Changing the side chains of a minibinder against a Clostridium TetR family protein

The target is a bacterial regulatory protein of the TetR family, from Clostridium.

Target sequence: MGRPKNTQNRDLIAKTAFNLFLNKGYNKTSYKDIADNSANERTLIQYYFPKKELLIVDFLNKLLSFSEQHIIEKSLKSDNNFVNLYIIGQIHFSFLLMNDEMKTLTLDIVSSRAITKEIVFFNENWVFSFFNMSVELNKELSDDIVMIMGGAYELIYRYISKGQSLNVPHLLKKIMISFLTSMGYEKNVSGELLSSYALSEETLCEANSYLKTALLK

The binder is a helical minibinder of 92 residues.

Starting sequence: LNFPGITRAKVSSAMDKVMDDAVARADTAESKETVNDILVKYYKIQHDSSVAALKATAAEKQRIANEMANQLLELIKDQPDERDAFIRELRS

This is the structural model for those sequences.
Amino acid sequence: MGRPKNTQNRDLIAKTAFNLFLNKGYNKTSYKDIADNSANERTLIQYYFPKKELLIVDFLNKLLSFSEQHIIEKSLKSDNNFVNLYIIGQIHFSFLLMNDEMKTLTLDIVSSRAITKEIVFFNENWVFSFFNMSVELNKELSDDIVMIMGGAYELIYRYISKGQSLNVPHLLKKIMISFLTSMGYEKNVSGELLSSYALSEETLCEANSYLKTALLK
Amino acid sequence: LNFPGITRAKVSSAMDKVMDDAVARADTAESKETVNDILVKYYKIQHDSSVAALKATAAEKQRIANEMANQLLELIKDQPDERDAFIRELRS
Repeated sequence: MGRPKNTQNRDLIAKTAFNLFLNKGYNKTSYKDIADNSANERTLIQYYFPKKELLIVDFLNKLLSFSEQHIIEKSLKSDNNFVNLYIIGQIHFSFLLMNDEMKTLTLDIVSSRAITKEIVFFNENWVFSFFNMSVELNKELSDDIVMIMGGAYELIYRYISKGQSLNVPHLLKKIMISFLTSMGYEKNVSGELLSSYALSEETLCEANSYLKTALLK
Repeated sequence: LNFPGITRAKVSSAMDKVMDDAVARADTAESKETVNDILVKYYKIQHDSSVAALKATAAEKQRIANEMANQLLELIKDQPDERDAFIRELRS
């Protein structure tokens, strides 16, 4: 599949940055490091990514896109769009928490106000795009999504920083119940439905392998 | 209406297709508001149908799928192009 020339350079820069974030850490990776390792000028990198945290936004956007692609390819889609969001979210966060390397990066992400500000805004827009809905026409839901995702990232921070394991289907169930409750649905009945779509460890491991290939190679 | 052999998956796929087209065509503030209201109500109907089907028998699932289709037809009754497209998708 052909891409515009500028998109190919942008994607190479982003991929280089992600690999550096995993290998030497987000905070220790400079624009100079990215330039050196991608054979690109620092000014071109700053043109595409004026703020370093936008490289994290690009990574998370690609992670969600590949997660969507995976549920289609593996016939994991449900006939309920809230359930599909739950399935995508389980895959997305399973990748972010799959090993110590990813947990270290995820901890850097959720520890940074600069990054968290950008990713909560990104998540809001992504969810509205997923449902073909307008933020401007749904301002109460917009505020609720900001509250839910902000709280979710604080919870992730708490678990990683204490060395506690997170059950990803359970985490996503908490997120989705809050979202559905905001939309006026019954908690207990929605929770029962979502529990029937909790992904197995085997399914999550298969998704992690796919995402690793799509993102790193 | 009655749609023999229909599944909730086909009902949702048909409605998704119709609503994707409606979103693409909405070009005024009024049409965008109408489409947004329909989407919100569609997702509620879809969710309620999934809940009803969770522990249903095969016969009950067939009835639930037909009920969902008719609830969506009522939802879009004032949108004749979308209604006609939805019926065509369900019968294809």

The site on the target has three parts. One is a polar stretch formed by Asp79, Asn80 and Asn81. Another runs from Phe131 to Asn138 and mixes amide groups with nonpolar side chains. The third is a largely hydrophobic patch that includes Phe82, Leu180, Tyr185, Val189, Ser190 and Leu193. The binder lays its second helix across the site, while its first helix reaches target Asp79 and Asn132.

All structures and outcomes here are computed rather than measured, with a model scoring each interface. Each design is made from the current lead, the best design so far, and compared with it.

1. The change p.Leu1Met gives a large predicted gain over the starting design. It replaces a branched hydrophobic side chain with a more flexible, sulfur-containing one in the loop at the binder's amino terminus. Neither leucine nor methionine keeps a steady contact with the target, so the contacts do not explain the gain. Met1 is carried forward, and this design becomes the current lead.

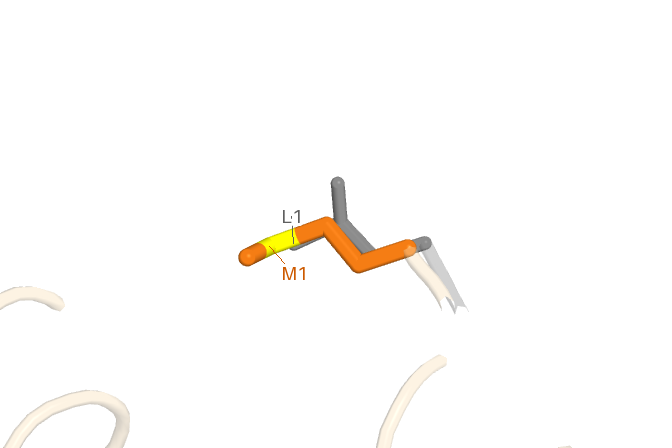
The p.Leu1Met change, with the old side chain in gray and the new one in orange; target residues, blue in the close-ups, are too distant to appear here. Here and below, any dashes link polar atoms that lie close in one sampled model; some don't hold up in repeat predictions, and the text doesn't count them.

2. With p.His47Phe, in the second helix, the modelled interface improves. Binder His47 hydrogen bonds to target Asn80 and Ser190 and rests against Phe82, Leu180 and Tyr185. Phenylalanine gives up both hydrogen bonds, keeps those packing partners and also lies against Val189, Ser190 and Leu193. Elsewhere, binder Ser12 and Gln46 stop packing against target Asp79. A reasonable inference is that this mostly hydrophobic patch suits a larger aromatic ring, whose wider contact outweighs the lost polar interactions. Phe47 joins Met1 in the current lead.

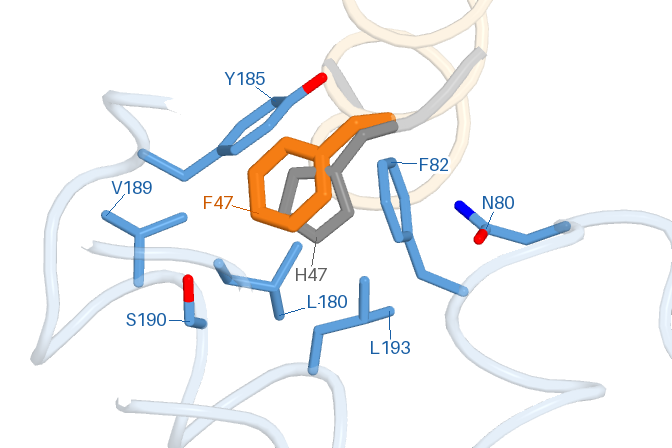
The p.His47Phe change among target Asn80, Phe82, Leu180, Tyr185, Val189, Ser190 and Leu193.

3. The design carrying p.Ile45Leu is inferior by the score. Position 45 belongs to the binder's second helix, but neither side chain has a lasting contact with the target. The two residues are the same size and differ only in where they branch. That could alter packing within the binder, although the interface contacts offer no explanation. The current lead keeps Ile45.

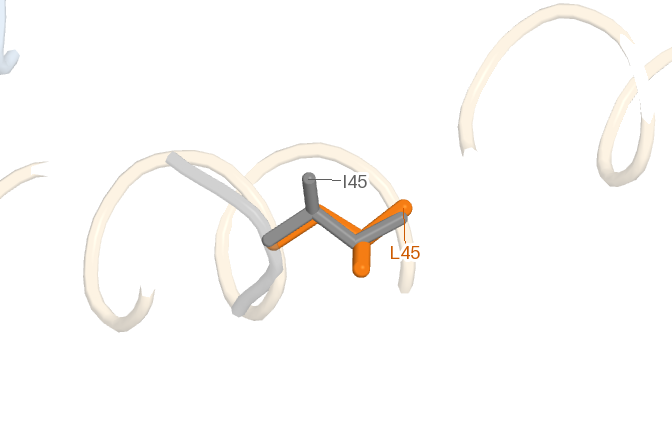
The p.Ile45Leu change, with no target residue near enough to be drawn.

4. Making p.Asn36Ser in the second helix brings a large predicted loss. Binder Asn36 lies against target Leu137 and hydrogen bonds to Asn138, whereas serine only grazes them. Serine is also polar, but it is shorter and offers a hydroxyl in place of an amide. It probably lacks the reach to supply either the hydrogen bond or the packing, so polarity alone seems insufficient here. Asn36 stays.

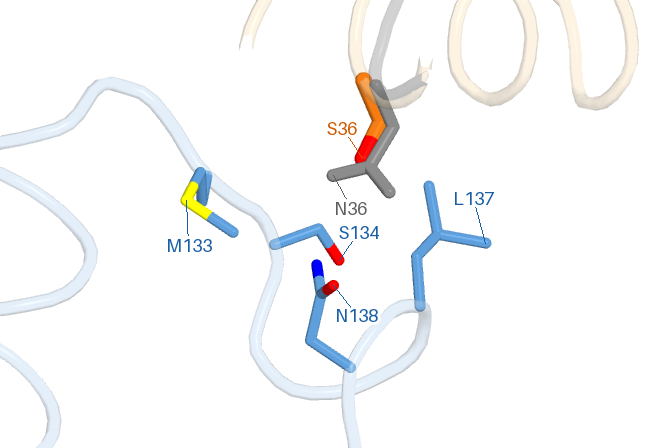
The p.Asn36Ser change beside target Met133, Ser134, Leu137 and Asn138.

5. This design combines p.Leu39Glu and p.Phe47Val, and the modelled interface deteriorates sharply. In the current lead, binder Leu39 sits against target Asn132 and Met133, while Phe47, further along the same helix, covers the hydrophobic patch. The new design cannot be placed on the target with confidence, so its contacts are unknown. Glutamate puts a charge where a nonpolar side chain was packed, and valine is much smaller than the ring it replaces. Either could be costly, but their effects cannot be separated. Neither change is kept.

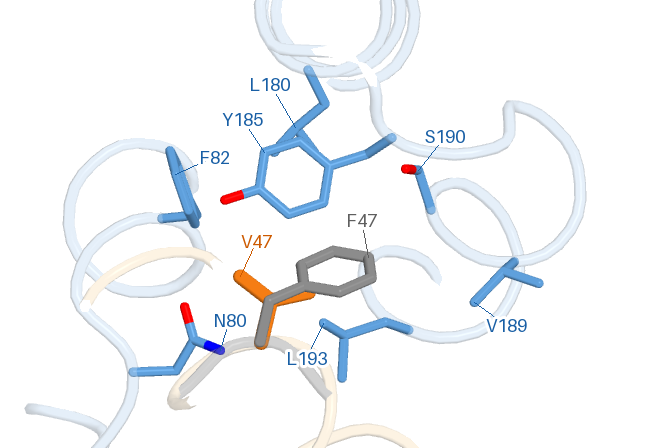
The p.Phe47Val change laid onto the earlier design's pose, with target Asn80, Phe82, Leu180, Tyr185, Val189, Ser190 and Leu193.

6. The change p.Tyr42Val leaves the score essentially unchanged. Binder Tyr42, in the second helix, only brushes target Asn81, and valine has no steady partner. Nearby contacts shift: the backbone of binder Ala9 gains a hydrogen bond to target Asp79, binder Arg8 stops packing against that aspartate, and binder Gln46 loses both its bond to the Asp79 backbone and its packing against Asn80. The ring at position 42 appears to contribute little overall. With no predicted advantage to valine, the current lead retains Tyr42.

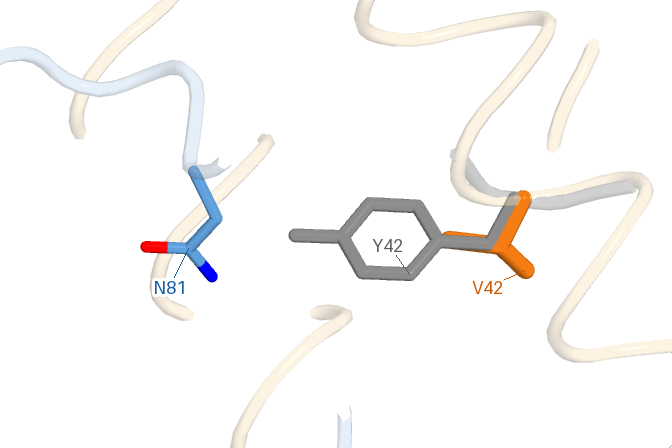
The p.Tyr42Val change next to target Asn81.

7. For p.Lys44Gln, also in the second helix, the result is a predicted loss. Binder Lys44 leans against target Tyr185 and hydrogen bonds to it through its own backbone. Glutamine preserves the packing, but the hydrogen bond disappears. Because that bond uses the binder's main chain, the effect is presumably indirect: the long lysine side chain may help hold the helix and the tyrosine in a suitable arrangement. Lys44 remains.

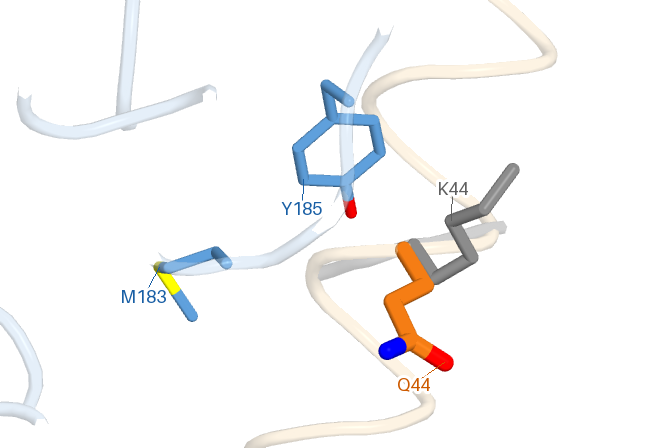
The p.Lys44Gln change with target Met183 and Tyr185.

8. A design with p.Arg8Tyr, in the first helix, is far inferior by the score. Binder Arg8 both packs against target Asp79 and forms a salt bridge with it. Tyrosine still touches the aspartate, but its neutral ring cannot pair with the negative charge. The contrast suggests that the value of this position lies mainly in matching charges, which bulk alone does not replace. The current lead keeps Arg8.

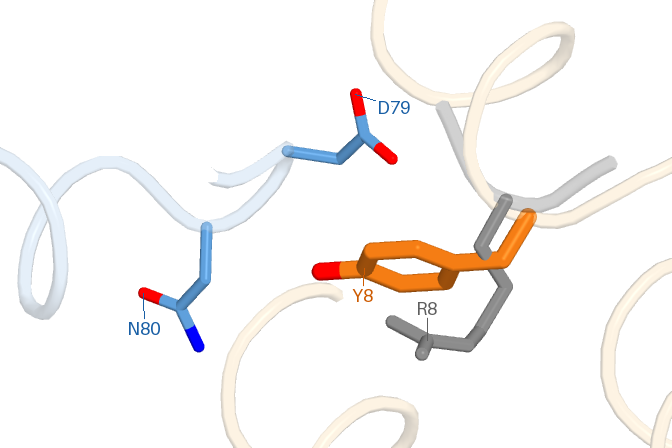
The p.Arg8Tyr change beside target Asp79 and Asn80.

9. With p.Tyr43Val, the modelled interface deteriorates greatly. From the second helix, binder Tyr43 nestles against target Phe82, Phe131 and Met133 and hydrogen bonds to the backbone of Phe131. Valine still meets both phenylalanines but loses Met133 and the hydrogen bond. Binder Phe47 also loses its contact with target Val189, while binder Glu33 gains one with Leu137. Tyrosine probably fits because it combines a broad ring for nonpolar neighbors with a hydroxyl that can reach the target's main chain. Tyr43 is retained.

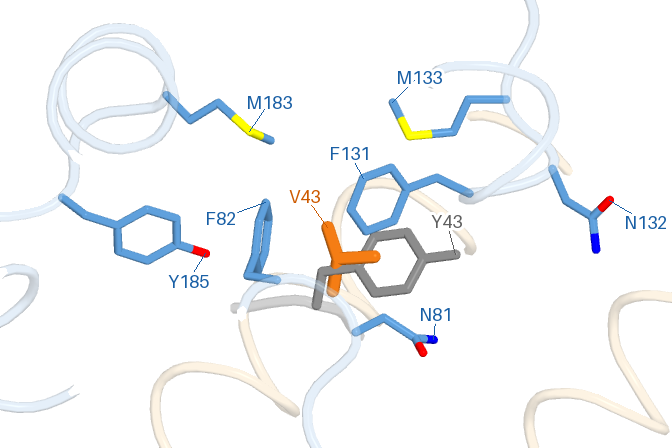
The p.Tyr43Val change among target residues including Phe82, Phe131, Met133 and Tyr185.

10. Pairing p.Ser12Lys with p.Asp16Asn in the first helix produces a predicted loss. In the current lead, binder Ser12 hydrogen bonds to the backbone of target Asp79, and binder Asp16 to target Asn81. Lys12 instead bonds to the Ser78 backbone and to Asn81 while lying against Asp79. Asn16 holds no steady contact, and binder Gln46 loses its bond to the Asp79 backbone. The lysine's new contacts apparently fail to make up for the disturbed polar network, though neither change can be blamed alone. Both are dropped.

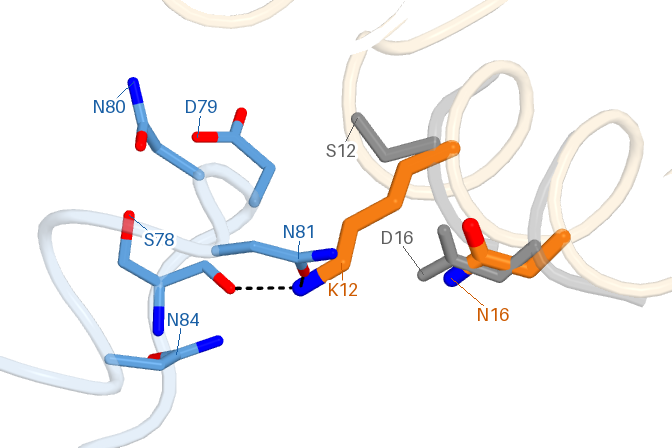
The p.Ser12Lys and p.Asp16Asn changes with target Ser78, Asp79, Asn80, Asn81 and Asn84.

11. Pairing p.Val40Lys with p.Met68Tyr yields a predicted gain. Binder Val40, in the second helix, makes only glancing contact with target Met133, Asn138 and Tyr185. Lysine packs against Met133 and hydrogen bonds to Asn138, as suits a long nonpolar stem ending in an amino group. In the third helix, binder Met68 has no steady target contact, and its tyrosine replacement just reaches Asp79. Binder Phe47 meanwhile loses its packing against target Phe82. The contacts offer a plausible role for the lysine, but the gain belongs to the pair. Lys40 and Tyr68 both enter the current lead.

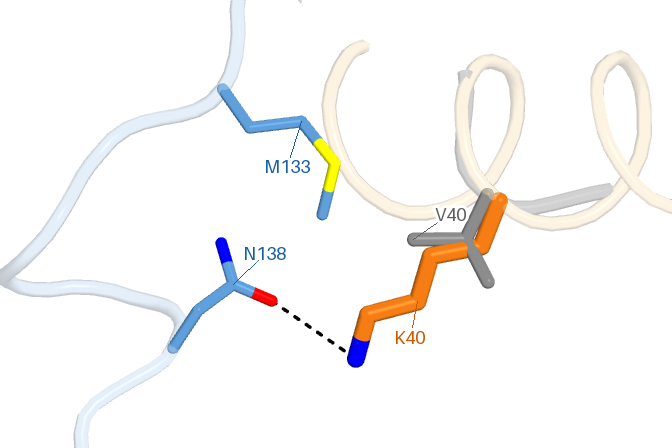
The p.Val40Lys change beside target Met133 and Asn138.

12. The design bearing p.Ala9Lys and p.Leu39Asn is inferior by the score. In the first helix, binder Ala9 skims target Asp79, whereas lysine hydrogen bonds to the backbone of target Lys77. In the second, Asn39 trades the leucine's packing against target Asn132 for a bond to that residue's backbone. Binder Asn36 gains a bond to the target Ser134 backbone, binder Phe47 regains Phe82 but loses Ser190, and binder Tyr43 loses Met133. Extra hydrogen bonds need not help, since polar groups must give up water to form them. Both designs that make position 39 polar fare worse, which hints at a nonpolar preference, but each includes a second change. Ala9 and Leu39 stay.

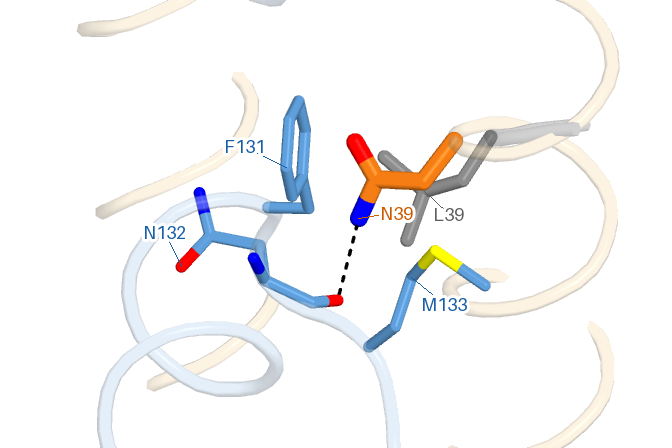
The p.Leu39Asn change with target Phe131, Asn132 and Met133.

13. After p.Lys40Glu, the modelled interface deteriorates. The binder lysine's packing against target Met133 and its hydrogen bond to Asn138 both fade to marginal contacts. Glutamate is shorter, oppositely charged and normally unable to donate a hydrogen bond, and any of these differences could matter. Since Tyr68 is present in both designs, this comparison shows that position 40 affects the prediction in its own right, although it does not isolate lysine against the original valine. Lys40 is kept.

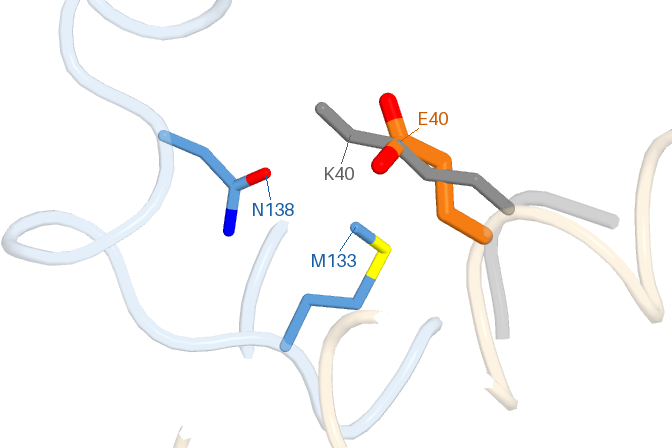
The p.Lys40Glu change beside target Met133 and Asn138.

14. Introducing p.Phe47Tyr gives a design about level with the current lead. Tyrosine keeps the ring's contacts with target Leu180, Tyr185, Val189, Ser190 and Leu193, adds Phe82, and hydrogen bonds to both the backbone and side chain of Ser190. Binder Ser50 loses its packing against target Leu193. The new bonds may only repay that loss and the cost of burying a hydroxyl, leaving the shared six-membered ring as the feature that counts. Phe47 remains in the current lead.

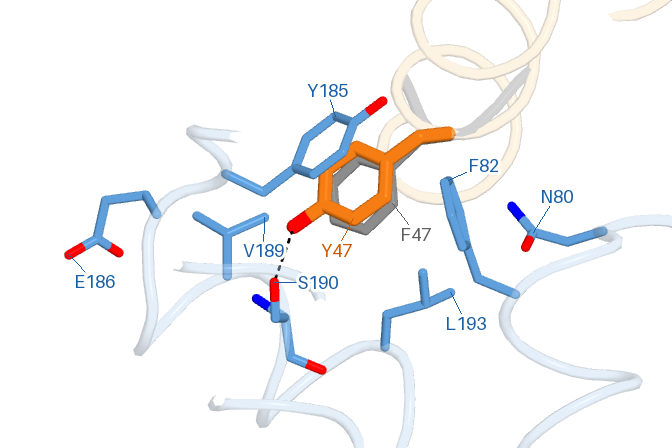
The p.Phe47Tyr change among target residues including Phe82, Tyr185, Val189, Ser190 and Leu193.

15. The change p.Ile87Leu brings no appreciable predicted gain or loss. Position 87 lies in the binder's fourth helix, where neither residue steadily touches the target. A conservative change away from the interface is often tolerated, although the same exchange at position 45 shows that a lack of contacts is no guarantee. Ile87 stays.

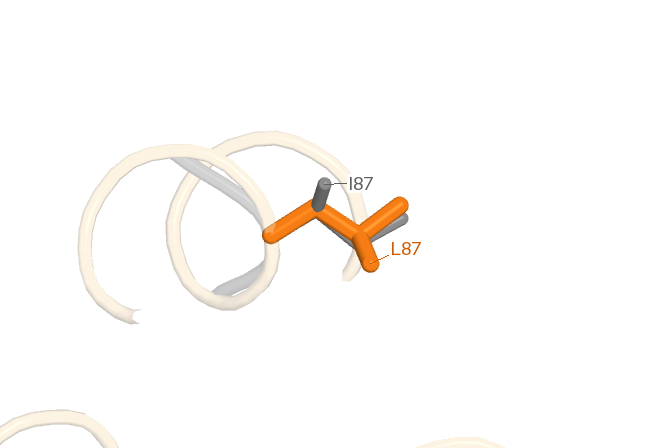
The p.Ile87Leu change, with no target residue close enough to be shown.

The best design overall is design 11, which carries p.Leu1Met, p.Val40Lys, p.His47Phe and p.Met68Tyr. It is far superior to the starting design by the score, and its interface is predicted with confidence.

Final sequence: MNFPGITRAKVSSAMDKVMDDAVARADTAESKETVNDILKKYYKIQFDSSVAALKATAAEKQRIANEYANQLLELIKDQPDERDAFIRELRS

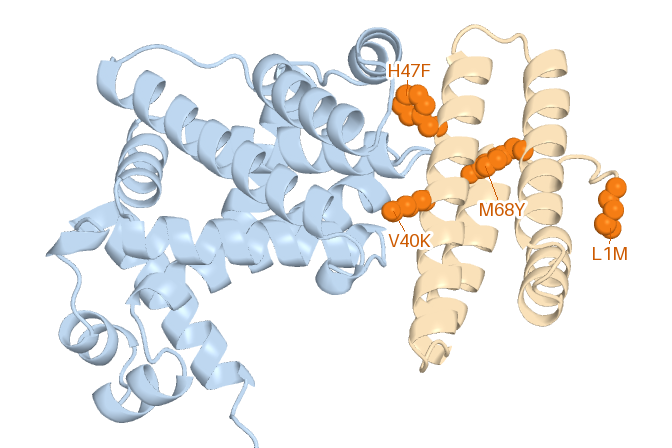
The whole final complex, with the target in pale blue, the binder in pale orange and the side chains that differ from the start as orange spheres.

Against this target, the predictions favor an interface carried mainly by the binder's second helix, with two aromatic residues at its center. Position 43 does best with tyrosine, which packs among target Phe82, Phe131 and Met133 and bonds to the Phe131 backbone. Position 47 takes phenylalanine or tyrosine about equally well against the patch around target Leu180, Tyr185 and Leu193. Around these rings, the favored side chains are Asn36 and Lys40, polar and long enough to bond to target Asn138, and Lys44 against target Tyr185. A nonpolar Leu39 is a more tentative preference.

On the first helix, the predictions favor the positive charge of Arg8 opposite target Asp79, and the polar pair Ser12 and Asp16 beside target Asp79 and Asn81. Met1 is favored for reasons the contacts do not reveal, and Tyr68 is supported only in combination with Lys40. The changes to avoid are those that shorten the side chain at position 36 or 43, remove the positive charge at 8 or 44, put an acidic residue at 40, or replace Ile45 with leucine. Added hydrogen bonds are no assurance of a predicted gain, especially where existing contacts are lost in exchange.